Shaping a minibinder for a Fusobacterium Panacea domain

The surface this binder covers is a patch of helices and loops, rich in aromatic side chains and methionines and bordered by a positively charged tail. It belongs to the target, an antitoxin SocA-like Panacea domain-containing protein from Fusobacterium necrophorum. Every structure here is computed, as is every verdict on whether binding rises, falls or holds; nothing is measured.

The target sequence: MNKHKKLFKICSMIQTLMPDTENIVKSKSLYIIQAYHLLLYDIPAFEETIEAWMYGPSVEKAVLFFKFPEMYDYSDLSEELKNIITNVCDSLKNIPPHVLVWYMMNLETYKKHWISNKKYKYDAVNYVIPIEEIKKYHKKIYEETGSYFPPLKRMKGD

The starting binder, 69 residues long: MPDPFNFESAEELEAYLKGLDPRQILYFLAMVEVFQIELPEPVQRLLDEYRAQFDEEAYRQAVEDLERD

Backbone model:
Amino acid sequence: MNKHKKLFKICSMIQTLMPDTENIVKSKSLYIIQAYHLLLYDIPAFEETIEAWMYGPSVEKAVLFFKFPEMYDYSDLSEELKNIITNVCDSLKNIPPHVLVWYMMNLETYKKHWISNKKYKYDAVNYVIPIEEIKKYHKKIYEETGSYFPPLKRMKGD
Amino acid sequence: MPDPFNFESAEELEAYLKGLDPRQILYFLAMVEVFQIELPEPVQRLLDEYRAQFDEEAYRQAVEDLERD
């Protein structure tokens, strides 16, 4: 029994909708899908953790999926989740990868949990971006701007 | 969506980079190389000056990490 089956169905739908899109864009879309699902339905779209990797939030099993795709039938995903996946893919399929990657690296949820010392990458608690923080951050953005995600602008450091 | 790497002058780039910490600057530089981002010559010259300030091993690691992802 594959415990990642729902995640792989989501990835299979992403692969189907964005077949010519760079793998890093497909992988980063998981954060966006999860954030929308949490905000709209208060439960996660997938149970796998999102981790703060060197170049943005990542789901390890999804990164591996897009490198070596083994497609799953995703017809039994909820219509609500399929709608989120479709809308996110429509928004991202032609994005230049560097635009999305830099955007994701500047999200406050990512920056809070990023660890630069590679010898600690197996400390999952320090790398994990809790779904409650994802929900809280994007809810705050929505309350401030009317959008669930901050606009892509050049961001200043301290 | 606007391209966060679209700089028209070295002055614009420098103002932006001053708001980043050194690690963010390192990743910015690595992304310019890996994604082959073309920038006006004065902008690229300023980036090359920033690039020269980083340890070569640290820079190569940043590039390798991005290519691995």

Each candidate makes one or more swaps in the parent, the best binder so far, and is compared with it. The starting binder cannot be placed reliably on the target, so its contacts are unknown.

Is Y27F/L66Y, which changes the binder's second and fourth helices, predicted to bind more strongly? No, it appears comparable, and the parent stays. This candidate has no dependable placement either, so contacts cannot explain the result.

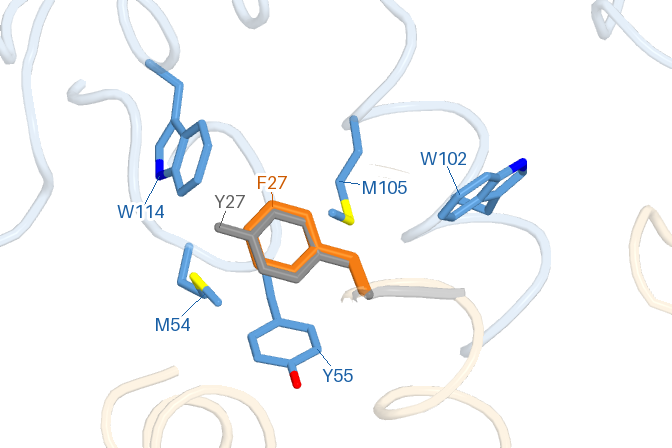
Y27F beside target M54, Y55 and M105, with the old side chain gray, the new one orange and target residues blue. Each close-up shows one of several predicted models, with close polar atoms joined by dashes; the discussion ignores those that don't recur across predictions.

After F35I, which replaces a ring in the second helix with a branched chain, how well is the binder expected to bind? Probably less well than before, so the swap is dropped. Both placements are uncertain, which leaves the cause open.

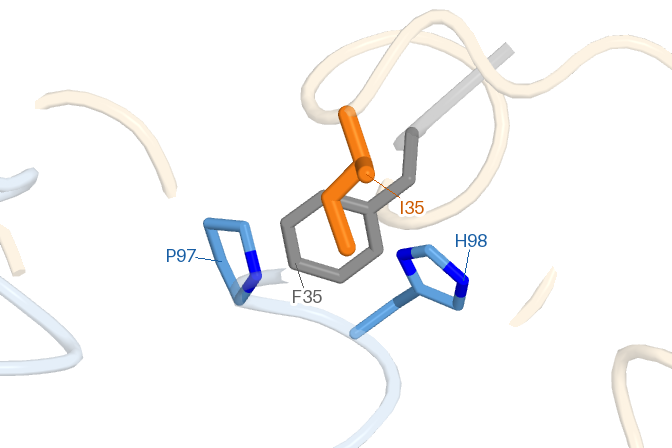
F35I with target P97 and H98.

Compare Y27M, in the second helix, with the parent: which is predicted to bind more tightly? The Y27M candidate, which becomes the parent. The binder now settles into a credible position, with M27 against the target's M54, Y55 and M105. A flexible, nonpolar chain plausibly fits among these residues better than the rigid ring of tyrosine or phenylalanine.

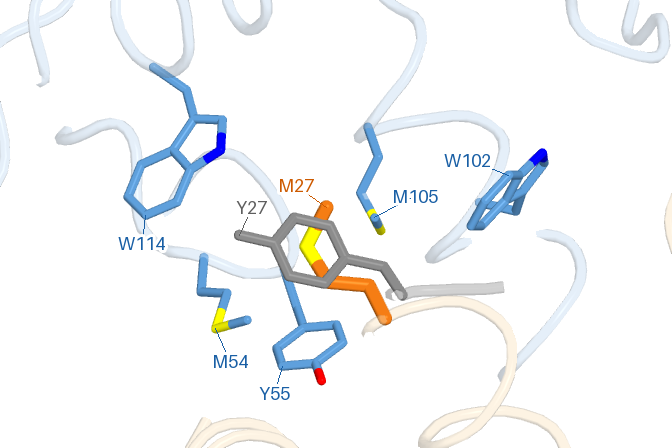
Y27M near target M54, Y55, W102 and M105.

Binder F35 rests on target P97 and H98, while D69, at the end of the chain, touches target I24, forms a salt bridge with K28 and hydrogen-bonds to S58. Would I regret ordering F35V/D69E? Probably; predicted binding gets far worse, and the parent stays. The complex is no longer well defined. Valine may be too small to replace the ring, but the longer acid could also contribute.

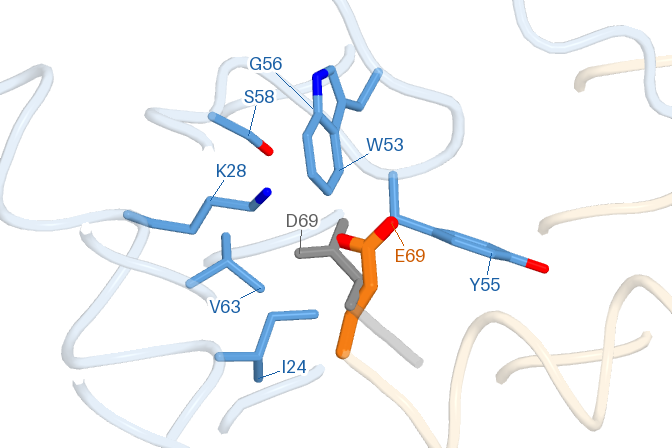
D69E with target I24, K28 and S58.

Which way does F5H/L20Y/A30W shift predicted affinity, given that binder F5, in the opening loop, lies on target H98 and W102, loop residue L20 grazes M155, and A30 in the second helix just reaches Y55? Steeply downward, so it is discarded. No reliable placement survives. A more polar ring at 5 or crowding at 20 or 30 could be responsible, and their effects cannot be separated.

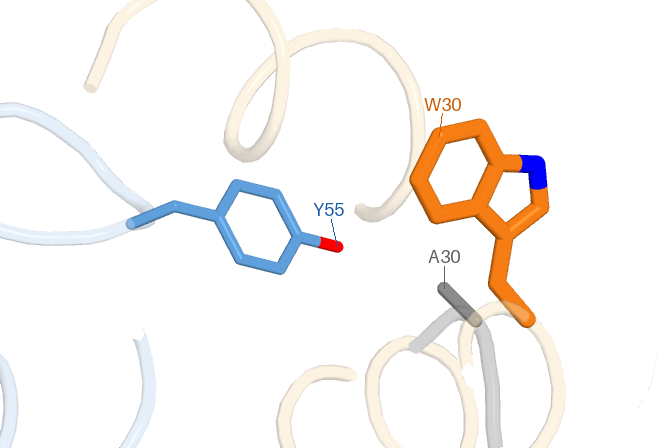
A30W near target Y55, with the candidate overlaid on the parent's pose.

Is F35L, on its own, predicted to bind more strongly than the parent with its ring on target P97 and H98? No, it appears to bind far more weakly and is set aside. The binder's position becomes uncertain. Leucine is also hydrophobic, so this result, alongside the isoleucine and valine candidates, suggests that the flat aromatic face matters here.

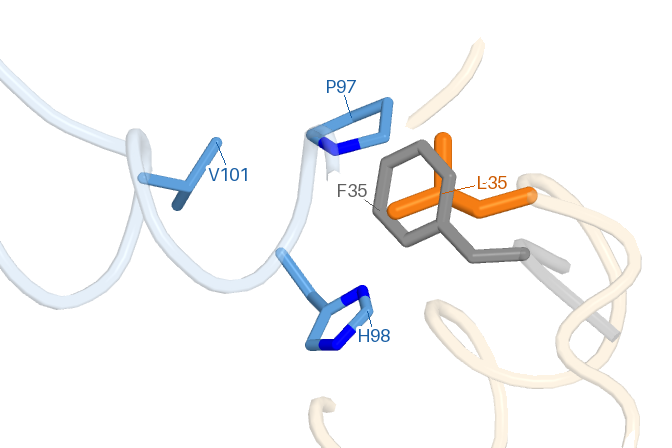
F35L beside target P97, H98 and V101.

Binder L66, in the fourth helix, leans on target Y55; after L66I, how good is the expected binding? Probably poorer than before, and leucine stays. The model cannot settle on a placement. Isoleucine branches closer to the backbone, which may spoil the fit against the tyrosine and suit the helix less well.

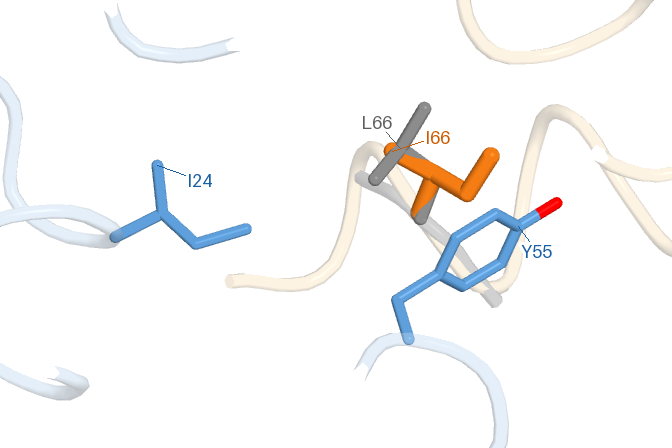
L66I with target I24 and Y55, the candidate superimposed on the parent's pose.

Which is predicted to bind more tightly, N6Y or the parent, whose loop residue N6 makes a backbone hydrogen bond to target R154? Neither; they look equivalent, so the parent is retained. Y6 makes the same bond. Because it comes from the main chain, the side chain probably has some freedom.

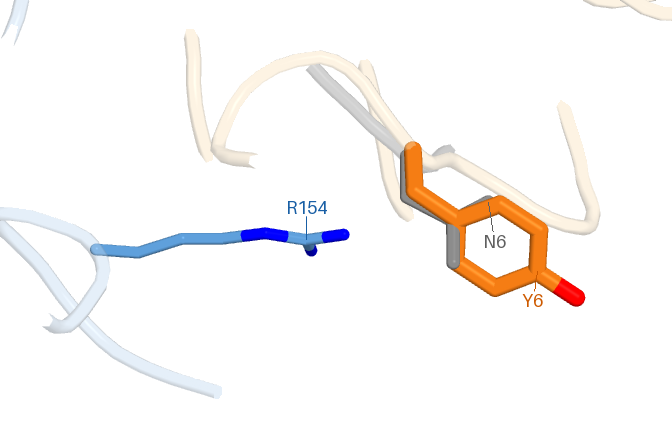
N6Y next to target R154.

Binder Y16, in the first helix, hydrogen-bonds to target W102 and lies against W102, R154 and M155, while M27 meets M54, Y55 and M105. Is Y16M/M27E an order I'd regret? Probably; computed binding gets worse, and neither swap is kept. The binder loses its clear placement. Putting a charge among nonpolar residues is likely costly, as is removing tyrosine's ring and hydroxyl, though neither is tested alone.

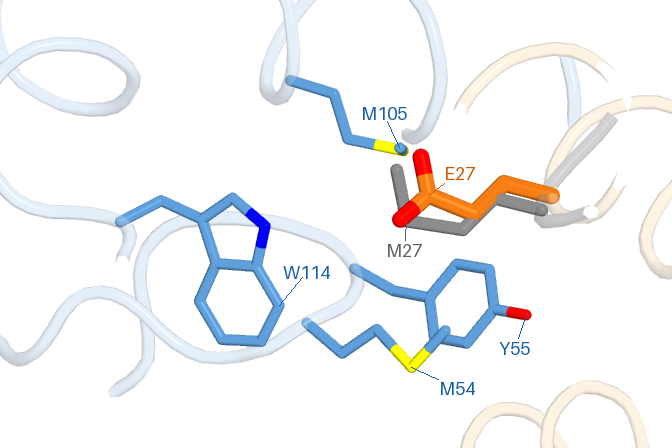
M27E among target M54, Y55, M105 and W114.

In which direction does L66Q, replacing the leucine that rests on target Y55, move predicted affinity? Downward, and the parent stands. The arrangement of the complex is again in doubt. Glutamine is polar and isoleucine differently shaped, so the two results together suggest that this contact needs both leucine's greasiness and its shape.

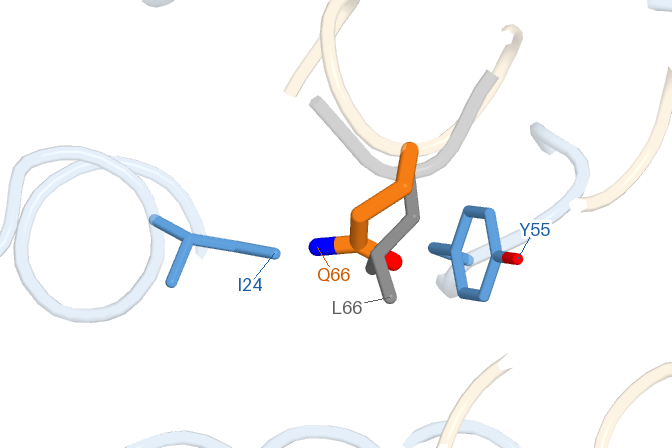
L66Q near target I24 and Y55.

Is D3L/N6Q/M31W predicted to bind more strongly, given that binder D3 in the opening loop hydrogen-bonds to target H98, N6 bonds through its backbone to R154, and M31 in the second helix sits among Y55, H98, V101 and W102? No, it appears much weaker and goes no further. There is no trustworthy placement to inspect. Tryptophan may overfill the enclosed space at 31, but the other swaps could share the blame.

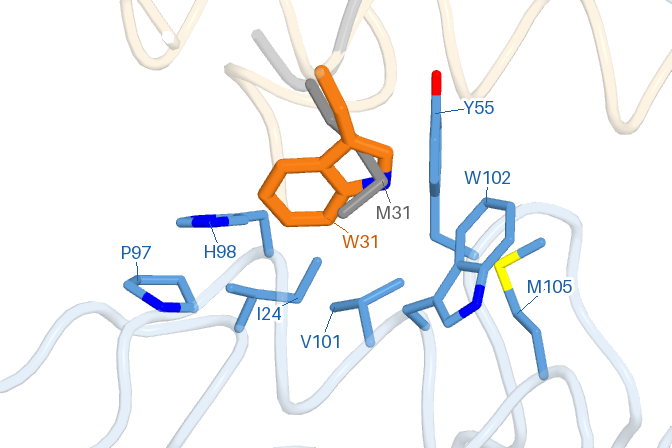
M31W with target Y55, H98, V101 and W102.

Binder A62, in the fourth helix, makes a backbone hydrogen bond to target Y55; how well is A62I expected to bind? Probably less well than the parent, which stays. Its position on the target is unresolved. A backbone bond needs a close approach, which a bulky branched chain may obstruct.

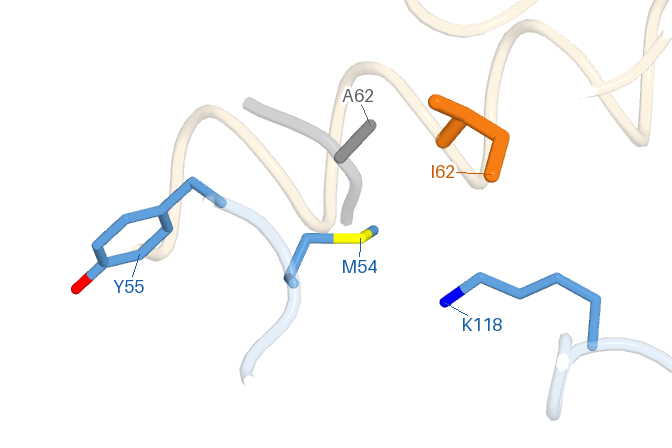
A62I beside target M54, Y55 and K118.

Compare N6A/Q24R with the parent, where binder N6 has its backbone bond to target R154 and Q24, in the second helix, only brushes W102 and M155: which has the tighter predicted binding? N6A/Q24R, and both swaps carry forward. A6 keeps the backbone bond, R24 hydrogen-bonds to target N106 and the backbone of M105, and binder M27 now also touches target W114. Arginine's reach and hydrogen-bond donors offer a likely explanation, although the gain belongs to the pair.

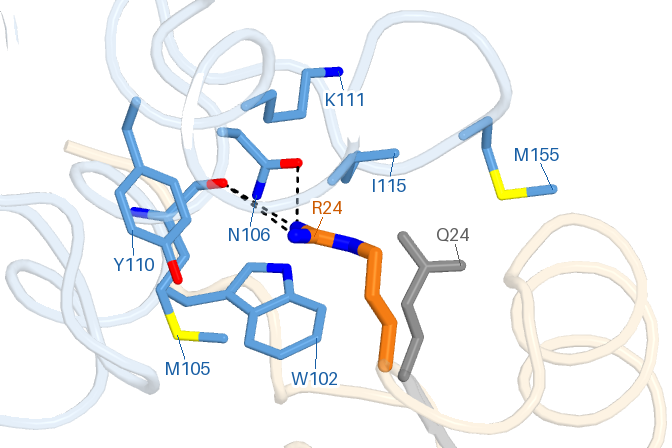
Q24R near target W102, M105 and N106.

Would I regret ordering D69Q, when the binder's terminal D69 touches target I24 and forms a salt bridge with K28? No, predicted binding improves greatly, and this becomes the parent. Q69 still touches I24, hydrogen-bonds to K28, and adds packing against W53 and a hydrogen bond to the backbone of M54. Binder Y16 loses contact with target R154, and binder D65 with target Y55. Glutamine is longer than aspartate and, unlike either acid tried here, its side chain can donate a hydrogen bond, which may be worth more than the salt bridge.

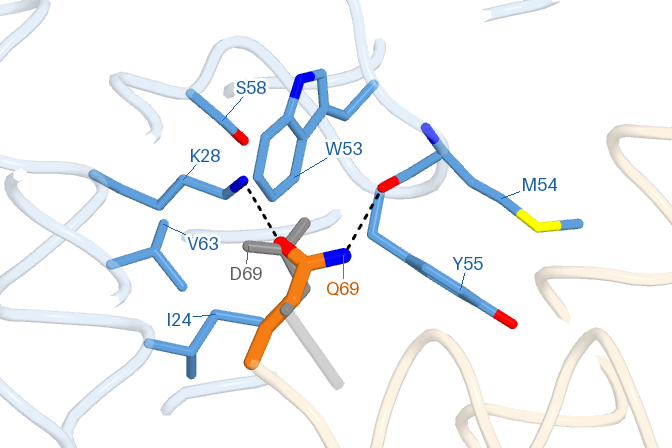
D69Q with target I24, K28, W53 and M54.

Which way does D21T, at a binder loop residue with no lasting target contact, shift predicted affinity? Downward, so aspartate stays. T21 has no lasting contact either. Binder Y16 regains target R154, but binder Q69 loses its bond to the backbone of target M54. The effect seems indirect, and local contacts do not explain it.

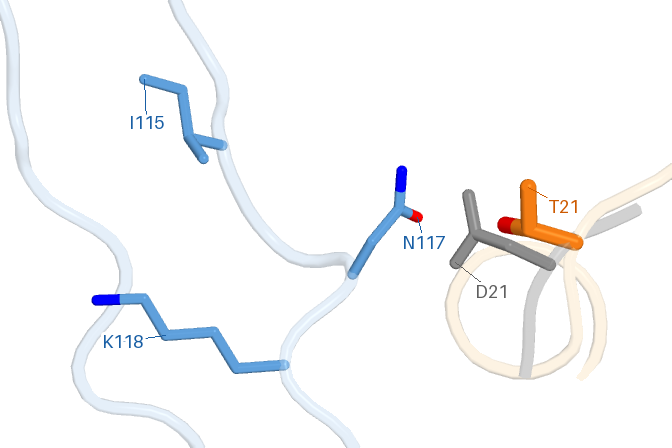
D21T with target I115, N117 and K118.

Binder M31 sits among target Y55, H98, V101 and W102, F35 covers P97 and H98, and loop residue I37 touches H98. Is M31I/F35Y/I37V predicted to bind more strongly? Yes, it appears to, and all three swaps are kept. Each new residue has the same partners as the old. In the binder's opening loop, D3 gains contact with target L152, F5 with V99, and A6 forms a backbone-to-backbone hydrogen bond with M155. These conservative swaps preserve the ring at 35 and may seat the binder more snugly, but none can be credited alone.

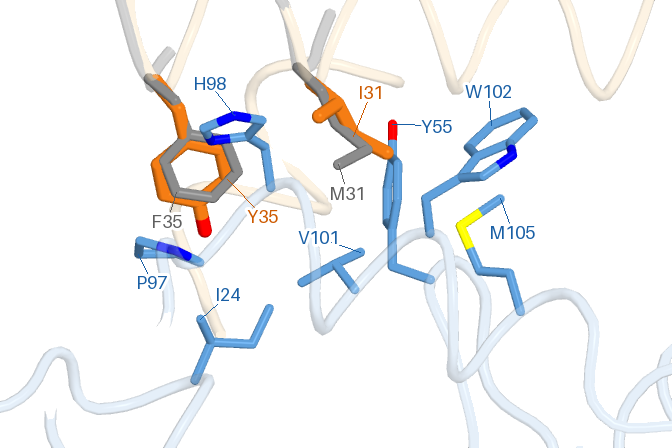
M31I and F35Y with target Y55, P97, H98, V101 and W102.

That candidate is the best overall. It carries N6A/Q24R/Y27M/M31I/F35Y/I37V/D69Q, has a confidently modelled interface, and is predicted to bind far better than the starting binder.

Its sequence: MPDPFAFESAEELEAYLKGLDPRRILMFLAIVEVYQVELPEPVQRLLDEYRAQFDEEAYRQAVEDLERQ

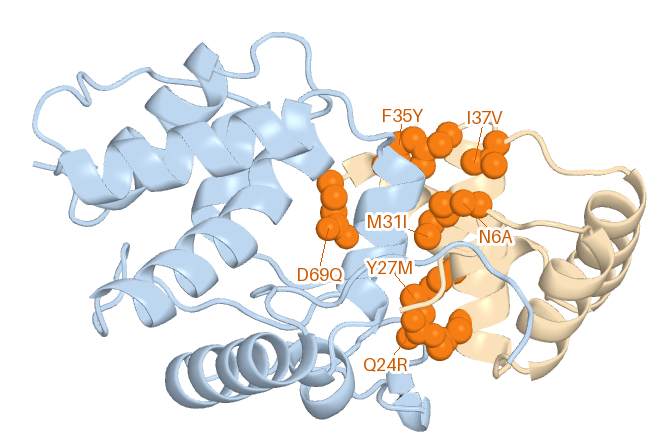
The whole final complex, with the target pale blue, the binder pale orange and side chains that differ from the start as orange spheres.

What does this target want from a binder? The predictions favor a second helix that lays nonpolar side chains on the target's aromatic patch: flexible methionine at binder position 27 against target M54, Y55 and M105, a medium-sized hydrophobic residue at 31 among Y55, H98, V101 and W102, and an aromatic ring at 35 over P97 and H98. Binder F5, Y16 and F28 surround target W102, while the opening loop pairs its backbone with the target's tail from P151 to M155, leaving some latitude for the side chain at 6.

At the edges, the predictions favor hydrogen-bond donors with reach: glutamine at binder position 69, toward target K28 and the M54 backbone, and probably arginine at 24, toward M105 and N106. Alanine at 62 and leucine at 66 suit the approach to target Y55.

The swaps to avoid, by these predictions, are aliphatic chains at binder position 35, isoleucine at 62, isoleucine or glutamine at 66, and threonine at 21. A ring at 27 does less well than methionine. A charge at 27 and tryptophan at 30 or 31 also look risky, though they appear only alongside other swaps.